# Reshaping a nanobody against an Imm8 immunity protein

The surface this nanobody covers is a stretch of beta strands, part greasy and part polar, bordered by loops bearing acidic residues and tyrosines. It belongs to an Imm8 family immunity protein from Streptosporangiaceae. Every structure and outcome here comes from computation, not from an assay.

Target: MRAEVKGFHSPDLAWGMEIPSGDCFGIVLQIFIGPIGGDGEESFDVLICTPDYLQKQVRESGIVDGRHHLIIDTFDHQKIEYYIQKRVASIESETWDRLAEKLGRIGLWEYEDYED

Starting nanobody: QVQLVETGGGLVQAGGSLRLSCVASGGISRISRMGWFRQAPGKERDFVAGINLYRDGTYYQDSVKGRFTISRDNAKNTVYLQMNSLKPEDTAVYYCKARKFMDPNAPTSDGVWGRGTLVTVSS

Predicted complex (target, then binder):
């Protein structure tokens, strides 16, 4: 079983239309991923940030785990989307649940909190 | 600070229907997903259904597929659970949960829970 990106959304900017101002930013990107050619999708969240933003986080909190961070130099929607699509396309598994666990390496899986 | 209030619980005979509502208030712009969980007496809280607020994604526990439908009304900041063909094993307190977008300063998010509404299905 393989997956594909079904869409993108950000609560921090109009994805595909806006770019962040300045060189110190962090924006959340929600990635919708589902089976190739199949119905359904689940969301995976990433933080897209610059090195300066990451340094600011470390200074404020002392430690940043770094999980689900996509650290970039220049904000470019097409470049970010292509990278994510390549990462998603490189992953294969026998079932959706196992595939989604591997996709959890890319972004915070929406079902990660539901395991009880 | 998000607050959730569930309504629509009650007593119903097996085979009957109920519709639960969950009204969200507060920092609702940062909510990415909402869902329903249930807890039967003496059991752990289990996932029932979930909905993405920015796409048409809906998700169901296998035991409720085809019987329960989750939906939303964005104008009212409300998520619904339509429960049809109810069985005695559906008896539980039903909780609404809201999950926020990833917080870059918190490695995990517990989300926000409502206080619950009791559903009793008699045989």
């Amino acid at each position: 079983m393989r997956a594909e990106v079904k869409g993108f959304h950000s609560p921090d900017l109009a994805w595909g239309m806006e770019i962040p101002s300045g060189d110190c930013f962090g924006i959340v990107l929600q990635i919708f991923i589902g089976p190739i050619g199949g119905d359904g999708e689940e969301s995976f969240d990433v933080l897209i940030c610059t090195p300066d933003y990451l340094q600011k986080q470390v200074r404020e909190s002392g430690i940043v785990d770094g999980r689900h961070h996509l650290i970039i130099d220049t904000f470019d929607h097409q470049k970010i989307e292509y990278y994510i699509q390549k990462r998603v396309a490189s992953i294969e598994s026998e079932t959706w649940d196992r595939l989604a666990e591997k996709l959890g390496r890319i972004g915070l899986w929406e079902y990660e909190d539901y395991e009880d | 600070q998000v607050q959730l209030v569930e309504t629509g619980g009650g007593l119903v005979q097996a085979g009957g229907s109920l519709r639960l509502s969950c009204v969200a208030s507060g920092g609702i712009s940062r909510i990415s997903r909402m869902g329903w969980f249930r807890q039967a007496p003496g059991k752990e809280r289990d996932f029932v259904a979930g909905i993405n607020l920015y796409r048409d994604g809906t998700y169901y526990q296998d035991s409720v597929k085809g019987r329960f439908t989750i939906s939303r009304d964005n104008a009212k900041n409300t998520v619904y659970l339509q429960m049809n063909s109810l069985k005695p094993e559906d008896t539980a307190v039903y909780y609404c949960k809201a999950r926020k977008f990833m917080d870059p300063n918190a490695p995990t998010s517990d989300g926000v829970w409502g206080r619950g509404t009791l559903v009793t299905v008699s045989s």

Numbering runs sequentially along each chain, without an antibody scheme. Each step makes replacements in the parent sequence, the best nanobody so far, and is compared with it. Residues belong to the nanobody unless identified as the target's.

## Step 1: Asn52Leu

Asn52, in CDR2, only grazes target Gln30, Phe32, Ser43 and Glu110. A colleague expects Asn52Leu to weaken binding; does the model agree?

Prediction: Yes, binding weakens, so Asn52 stays. No reliable pose emerges, and such faint original contacts do not explain why.

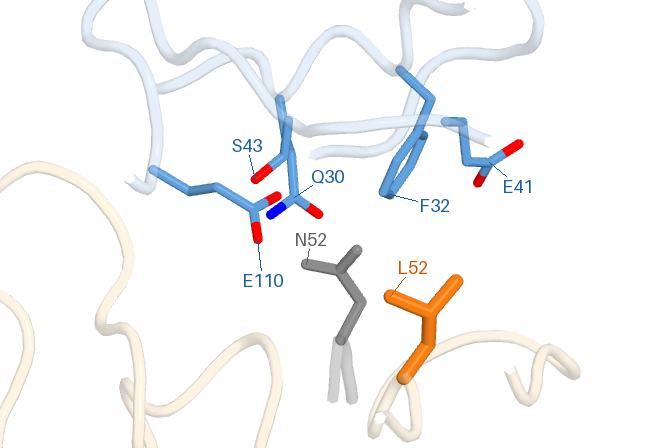
Asn52Leu near target Gln30, Phe32 and Ser43, with the old side chain gray, the new one orange and target residues blue. Each close-up shows one of several predicted models, with close polar atoms joined by dashes; the text counts only contacts that most of the models share.

## Step 2: Arg30Lys, Arg55His, Lys97His, Phe101Ile

Arg30 (CDR1) and Arg55 (CDR2) form salt bridges with target Asp12 and Glu41, respectively. In CDR3, Lys97 brushes target Asp113 and Tyr114, while Phe101 rests on target His9, Pro11, Val28 and Gln30. With these four replacements, would predicted binding hold steady?

Prediction: No, it decreases, and the set is dropped. The pose is uncertain. Losing Phe101's broad ring could contribute, but no replacement is isolated.

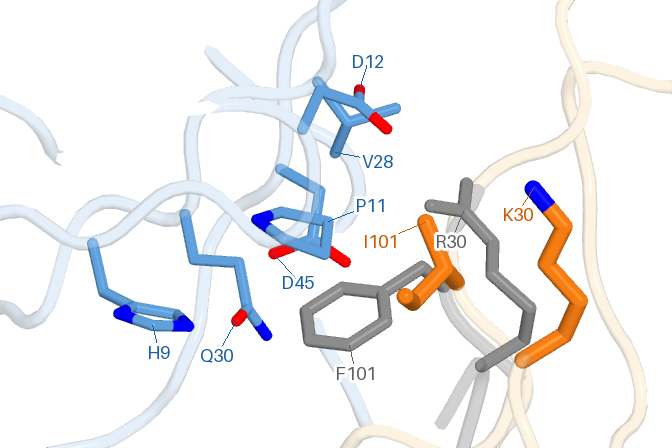
Phe101Ile and Arg30Lys beside target His9, Pro11 and Asp12.

## Step 3: Asn52Phe, Tyr54Trp, Phe101Tyr, Pro104Ala

Besides positions 52 and 101, this changes Tyr54 (CDR2), which leans on target His9, and Pro104 (CDR3), which meets target Leu47 and Gln57. What is the expected outcome?

Prediction: Likely impaired binding, so the parent sequence stands. The model cannot place the variant confidently. Three larger side chains may crowd the interface, or alanine may loosen CDR3.

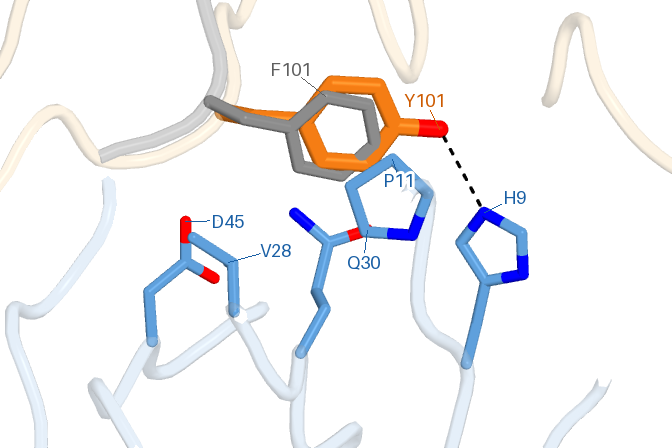
Phe101Tyr among target His9, Pro11, Val28 and Gln30.

## Step 4: Tyr59Asn

Tyr59, in CDR2, hydrogen-bonds to the backbone of target Glu41 and lies against target Glu110 and Tyr111. Is Tyr59Asn worth making?

Prediction: Probably, yes. Binding improves, and Asn59 is carried forward. It hydrogen-bonds to target Glu42 and still touches target Tyr111. A compact amide seems to suit this acidic edge better than a bulky ring.

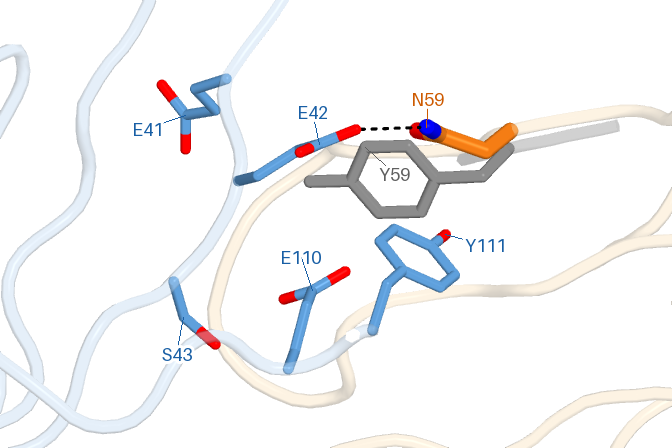
Tyr59Asn beside target Glu41, Glu42 and Tyr111.

## Step 5: Ser32His, Met102Leu

Ser32 (CDR1) skims target Gln30. Met102 (CDR3) nestles among target Asp45, Val46, Leu47, His68 and Leu108, its backbone hydrogen-bonded to that aspartate. What is this pair likely to do to binding?

Prediction: Likely diminish it, so neither is kept. No dependable pose results. Branched leucine may fit less well than flexible methionine, though histidine could equally be responsible.

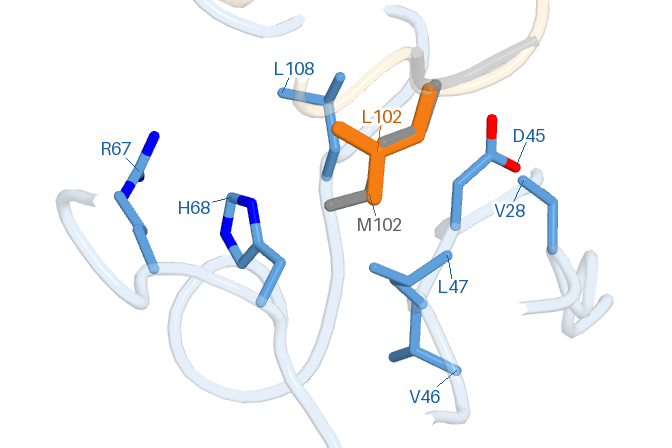
Met102Leu among target Val46, Leu47, His68 and Leu108.

## Step 6: Ala106Ser

Ala106, in CDR3, has no lasting target contact. Would the model support a colleague who expects poorer binding from Ala106Ser?

Prediction: No, binding is comparable, and Ala106 remains. Serine finds no steady partner either, which probably explains the indifference.

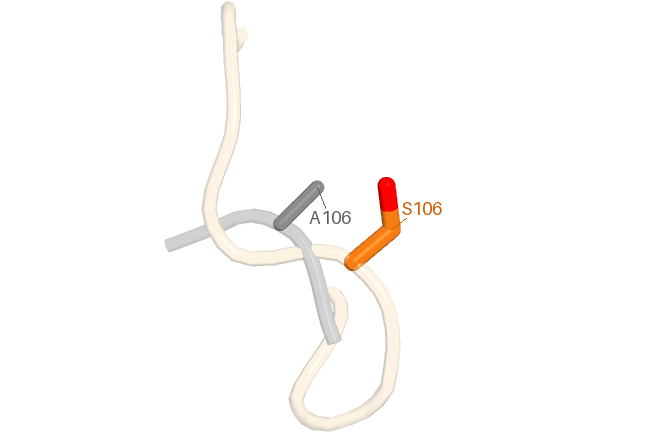
Ala106Ser, with no target residue close enough to draw.

## Step 7: Asn52Leu, Arg55Gly, Asp56Ser, Asn105Gly

Asn52 now rests on target Phe32. So does Arg55, which also bonds to target Glu41 and the backbone of target Lys6. Asp56 (CDR2) and Asn105 (CDR3) lack steady contacts. Would predicted binding stay the same with these replacements?

Prediction: No, it increases, and all four join the parent sequence. Leu52 packs against target Phe32, Ser43 and Glu110. Gly55 gives up the salt bridge, but Ser56 hydrogen-bonds to target Glu41, and Gly105 stays clear. Removing an aspartate near that glutamate may ease repulsion. Credit cannot be divided, but Leu52's setback in step 1 apparently depends on its surroundings.

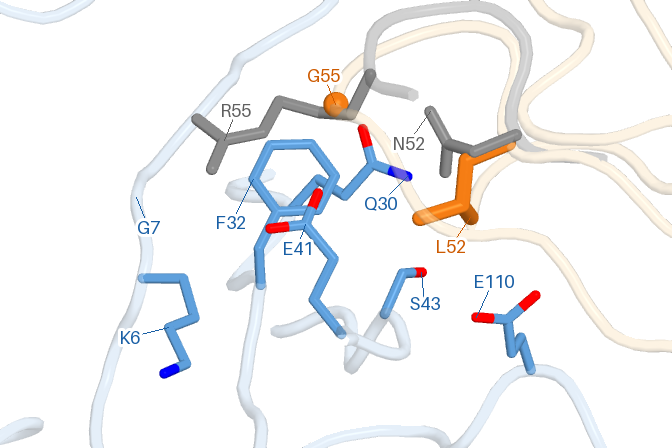
Asn52Leu and Arg55Gly near target Phe32, Glu41 and Ser43.

## Step 8: Arg33Asn

Arg33, in CDR1, lies against target Glu110. What outcome should we expect from Arg33Asn?

Prediction: Binding is likely much impaired, so Arg33 stays. The pose becomes unreliable. Asparagine may be too short to cover target Glu110.

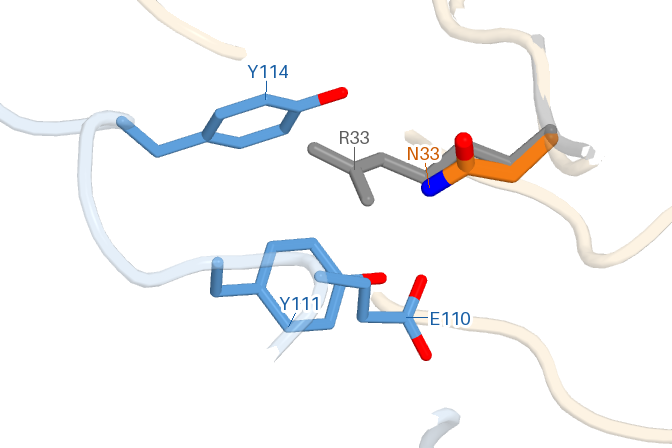
Arg33Asn laid onto the parent's pose, near target Glu110 and Tyr111.

## Step 9: Arg33Phe

Is Arg33Phe, a different replacement for the arginine against target Glu110, worthwhile?

Prediction: Not for binding, which barely changes, so Arg33 is retained. Phenylalanine covers target Glu110, Tyr111 and Tyr114, while framework Phe47 loses touch with that last tyrosine. Together with step 8, this suggests that size and packing can substitute for charge here.

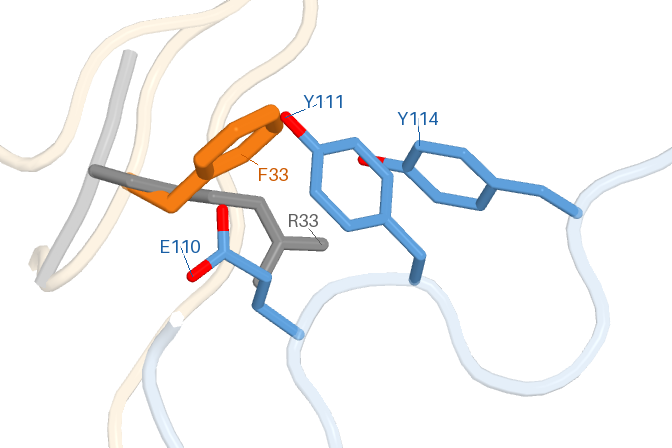
Arg33Phe beside target Glu110, Tyr111 and Tyr114.

## Step 10: Gly111Tyr

The nanobody's Gly111, in CDR3, makes no steady target contact. How is Gly111Tyr likely to affect binding?

Prediction: Likely enhance it, and the tyrosine is adopted. It makes no steady contact itself, but Arg33 and Asn59 gain hydrogen bonds to the target's own Tyr111, while Phe47 and Asn59 stop packing there. The benefit looks indirect, perhaps from a firmer CDR3.

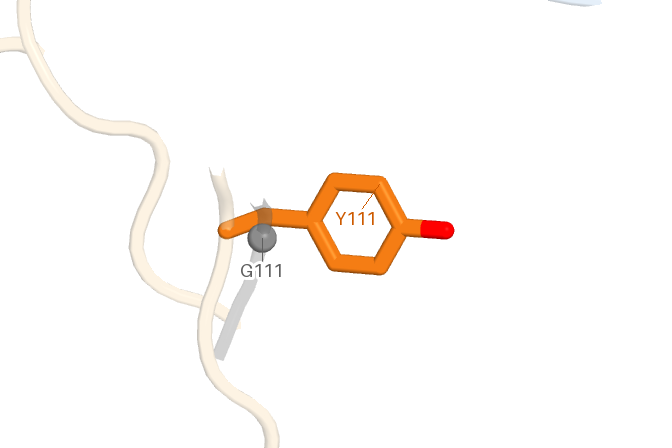
Gly111Tyr, with no target residue near enough to show.

## Step 11: Phe101Lys, Met102Val

Phe101 covers the target's His9 and Val28 patch, and Met102 the patch around target Leu47. A colleague expects this pair of replacements to reduce binding; does the model concur?

Prediction: Yes, binding falls sharply, and both are discarded. No trustworthy pose remains. Lysine brings charge to a largely nonpolar patch and valine shortens the reach, so either could be costly.

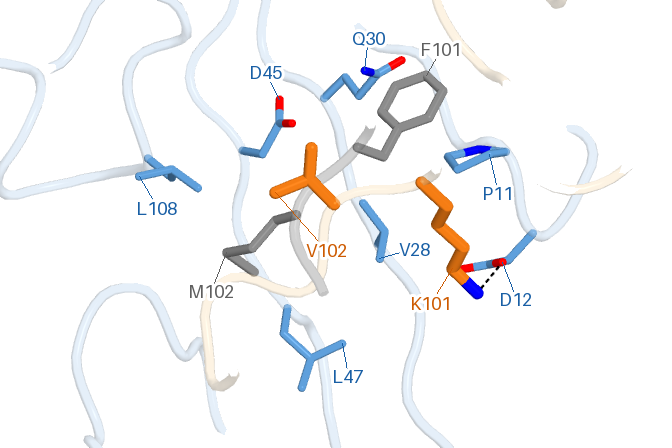
Phe101Lys and Met102Val near target Pro11, Val28 and Leu47.

## Step 12: Ser29Gly, Tyr54Phe, Gly55Arg, Arg99Tyr

Ser29 (CDR1) grazes target Pro11, Tyr54 contacts target His9, and Gly55 skims target Phe32 and Glu41. Arg99 (CDR3) lies on target Glu110 and hydrogen-bonds to its backbone. Would these replacements leave predicted binding unchanged?

Prediction: No, it drops steeply, and none is kept. The pose is unresolved, leaving the cause open. Arg55 may no longer fit the remodelled CDR2.

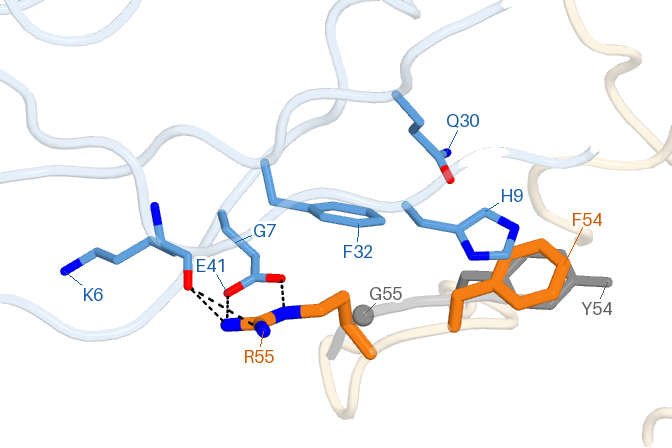
Gly55Arg and Tyr54Phe near target His9, Phe32 and Glu41.

## Step 13: Asn59Arg, Arg99Pro

Asn59 hydrogen-bonds to target Tyr111, and Arg99 to the backbone of target Glu110. What is the expected result of replacing both?

Prediction: Likely far weaker binding, so the parent sequence holds. Arg59 forms salt bridges with target Glu42 and Asp97, but Pro99 has no steady contact. The pose shifts, and Arg33 trades target Glu110 and Tyr111 for target Asp45. The new ion pairs apparently cannot offset the disruption, perhaps a proline-distorted CDR3.

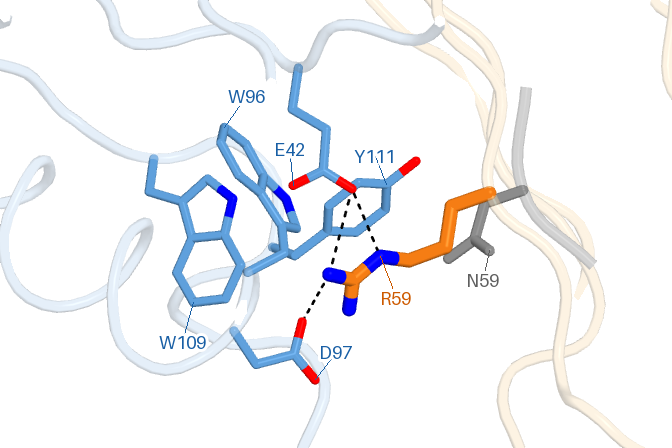
Asn59Arg near target Glu42, Asp97 and Tyr111.

## Step 14: Arg30Gly, Met102Leu, Pro107Leu, Ser109Val

Arg30 pairs with target Asp12. In CDR3, Met102 occupies the patch around target Leu47, Pro107 rests on target Arg67, and Ser109 brushes target Leu108. Is this set worth making?

Prediction: Probably not; binding falls, and the set is dropped. Gly30, Leu102 and Val109 lack steady contacts. In a shifted pose, Leu107 takes over much of Met102's patch, and Phe101 leaves target His9. One greasy residue displacing another seems a poor exchange here.

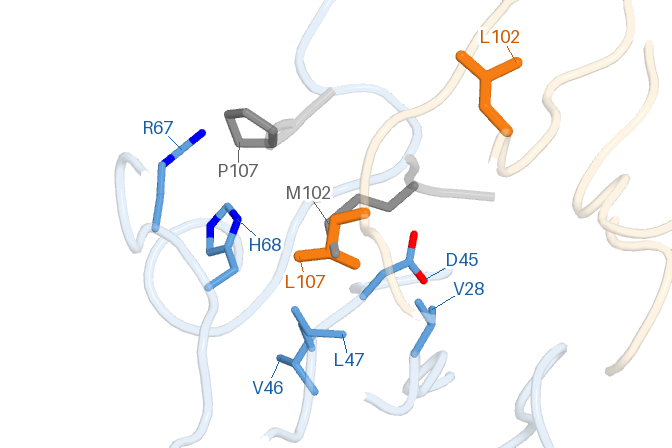
Pro107Leu and Met102Leu near target Val46 and Leu47, with the old binder laid onto the new pose.

## Step 15: Pro107Leu

Pro107 sits against target Arg67. What is Pro107Leu alone likely to do to binding?

Prediction: Likely diminish it, so proline stays. Leucine touches target Asp65 instead, and Met102 loses its backbone hydrogen bond to target Asp45. Proline's rigidity may hold the loop in register.

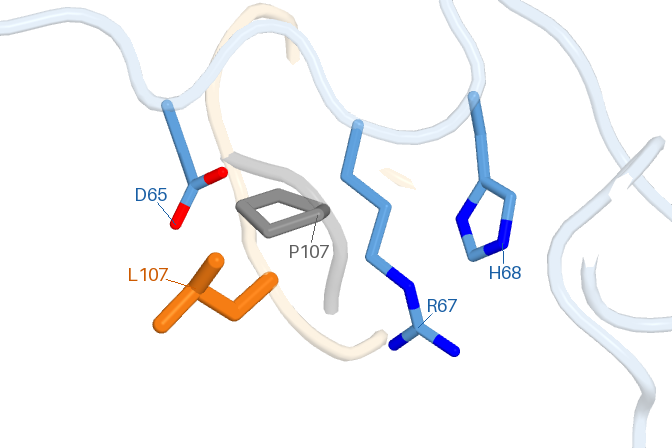
Pro107Leu beside target Asp65, Arg67 and His68.

## Step 16: Ser32Ala, Arg33Pro, Gly57Arg, Arg99Pro

Ser32 grazes target Gln30, and Gly57 (CDR2) target Glu41. Arg33 grips target Glu110 and Tyr111, and Arg99 also holds that glutamate. Does the model back a colleague who expects weaker binding?

Prediction: Yes, far weaker, and all four are discarded. No credible pose appears. Two prolines may disturb the backbone, and Pro33 lacks the reach of arginine or phenylalanine.

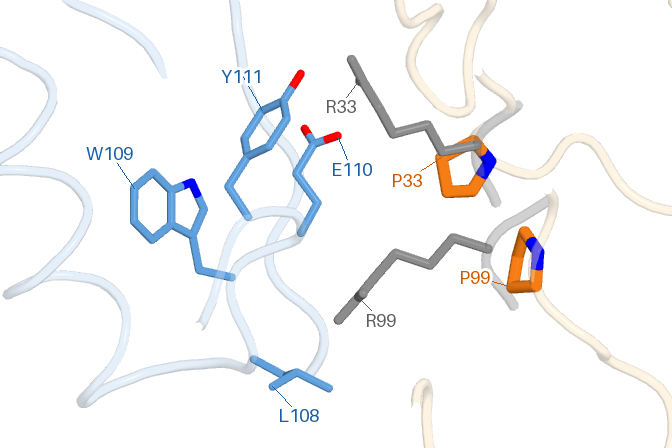
Arg33Pro and Arg99Pro laid onto the parent's pose, near target Glu110 and Tyr111.

## Step 17: Ile28Val, Arg99Ser

Ile28, in CDR1, has no steady target contact, while Arg99 packs against and hydrogen-bonds to target Glu110. With only these replacements, would predicted binding remain the same?

Prediction: No, it increases, and both are kept. Neither new residue makes steady contact, and the hydrogen bonds from Arg33 and Asn59 to target Tyr111 disappear. The contacts do not explain the gain, but Arg99 appears dispensable here.

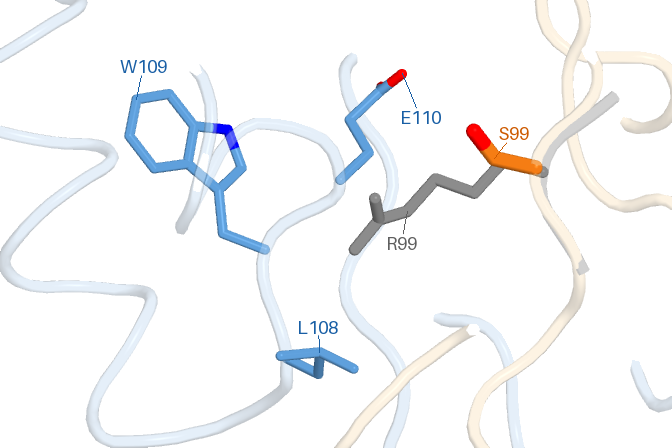
Arg99Ser near target Leu108, Trp109 and Glu110.

## What this target wants from a binder

The best design overall carries Ile28Val, Asn52Leu, Arg55Gly, Asp56Ser, Tyr59Asn, Arg99Ser, Asn105Gly and Gly111Tyr. It is predicted to bind far better than the starting nanobody, with a confidently modelled interface.

Final nanobody: QVQLVETGGGLVQAGGSLRLSCVASGGVSRISRMGWFRQAPGKERDFVAGILLYGSGTNYQDSVKGRFTISRDNAKNTVYLQMNSLKPEDTAVYYCKASKFMDPGAPTSDYVWGRGTLVTVSS

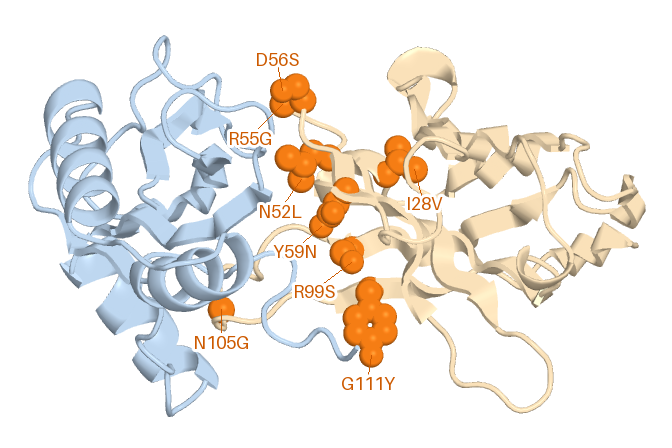
The final complex, with the target pale blue, the binder pale orange and side chains that differ from the start as orange spheres.

The predictions favor a hydrophobic CDR3 across the target's strands: Phe101 on target His9, Pro11, Val28 and Gln30, and Met102 around target Leu47, supported by Pro104 and Pro107. Every variant altering 101 or 102 fares worse, although always alongside other replacements.

Around that core, Arg30 pairs with target Asp12, Tyr54 meets target His9, and framework Phe37 and Phe47 cover target Tyr114. Position 33 favors a large side chain against target Glu110, either arginine or phenylalanine. In CDR2, small neutral residues at 55, 56, 57 and 59 suit the edge formed by target Glu41 and Glu42, with Leu52 on target Phe32 in that setting. Tyrosine at nanobody position 111 seems to help indirectly.

The predictions argue against a short side chain at 33, leucine at 107 and, less certainly, proline at 99. They also caution against adding arginines simply because the target is acidic: every set that introduces one fares far worse, while two improving steps remove one.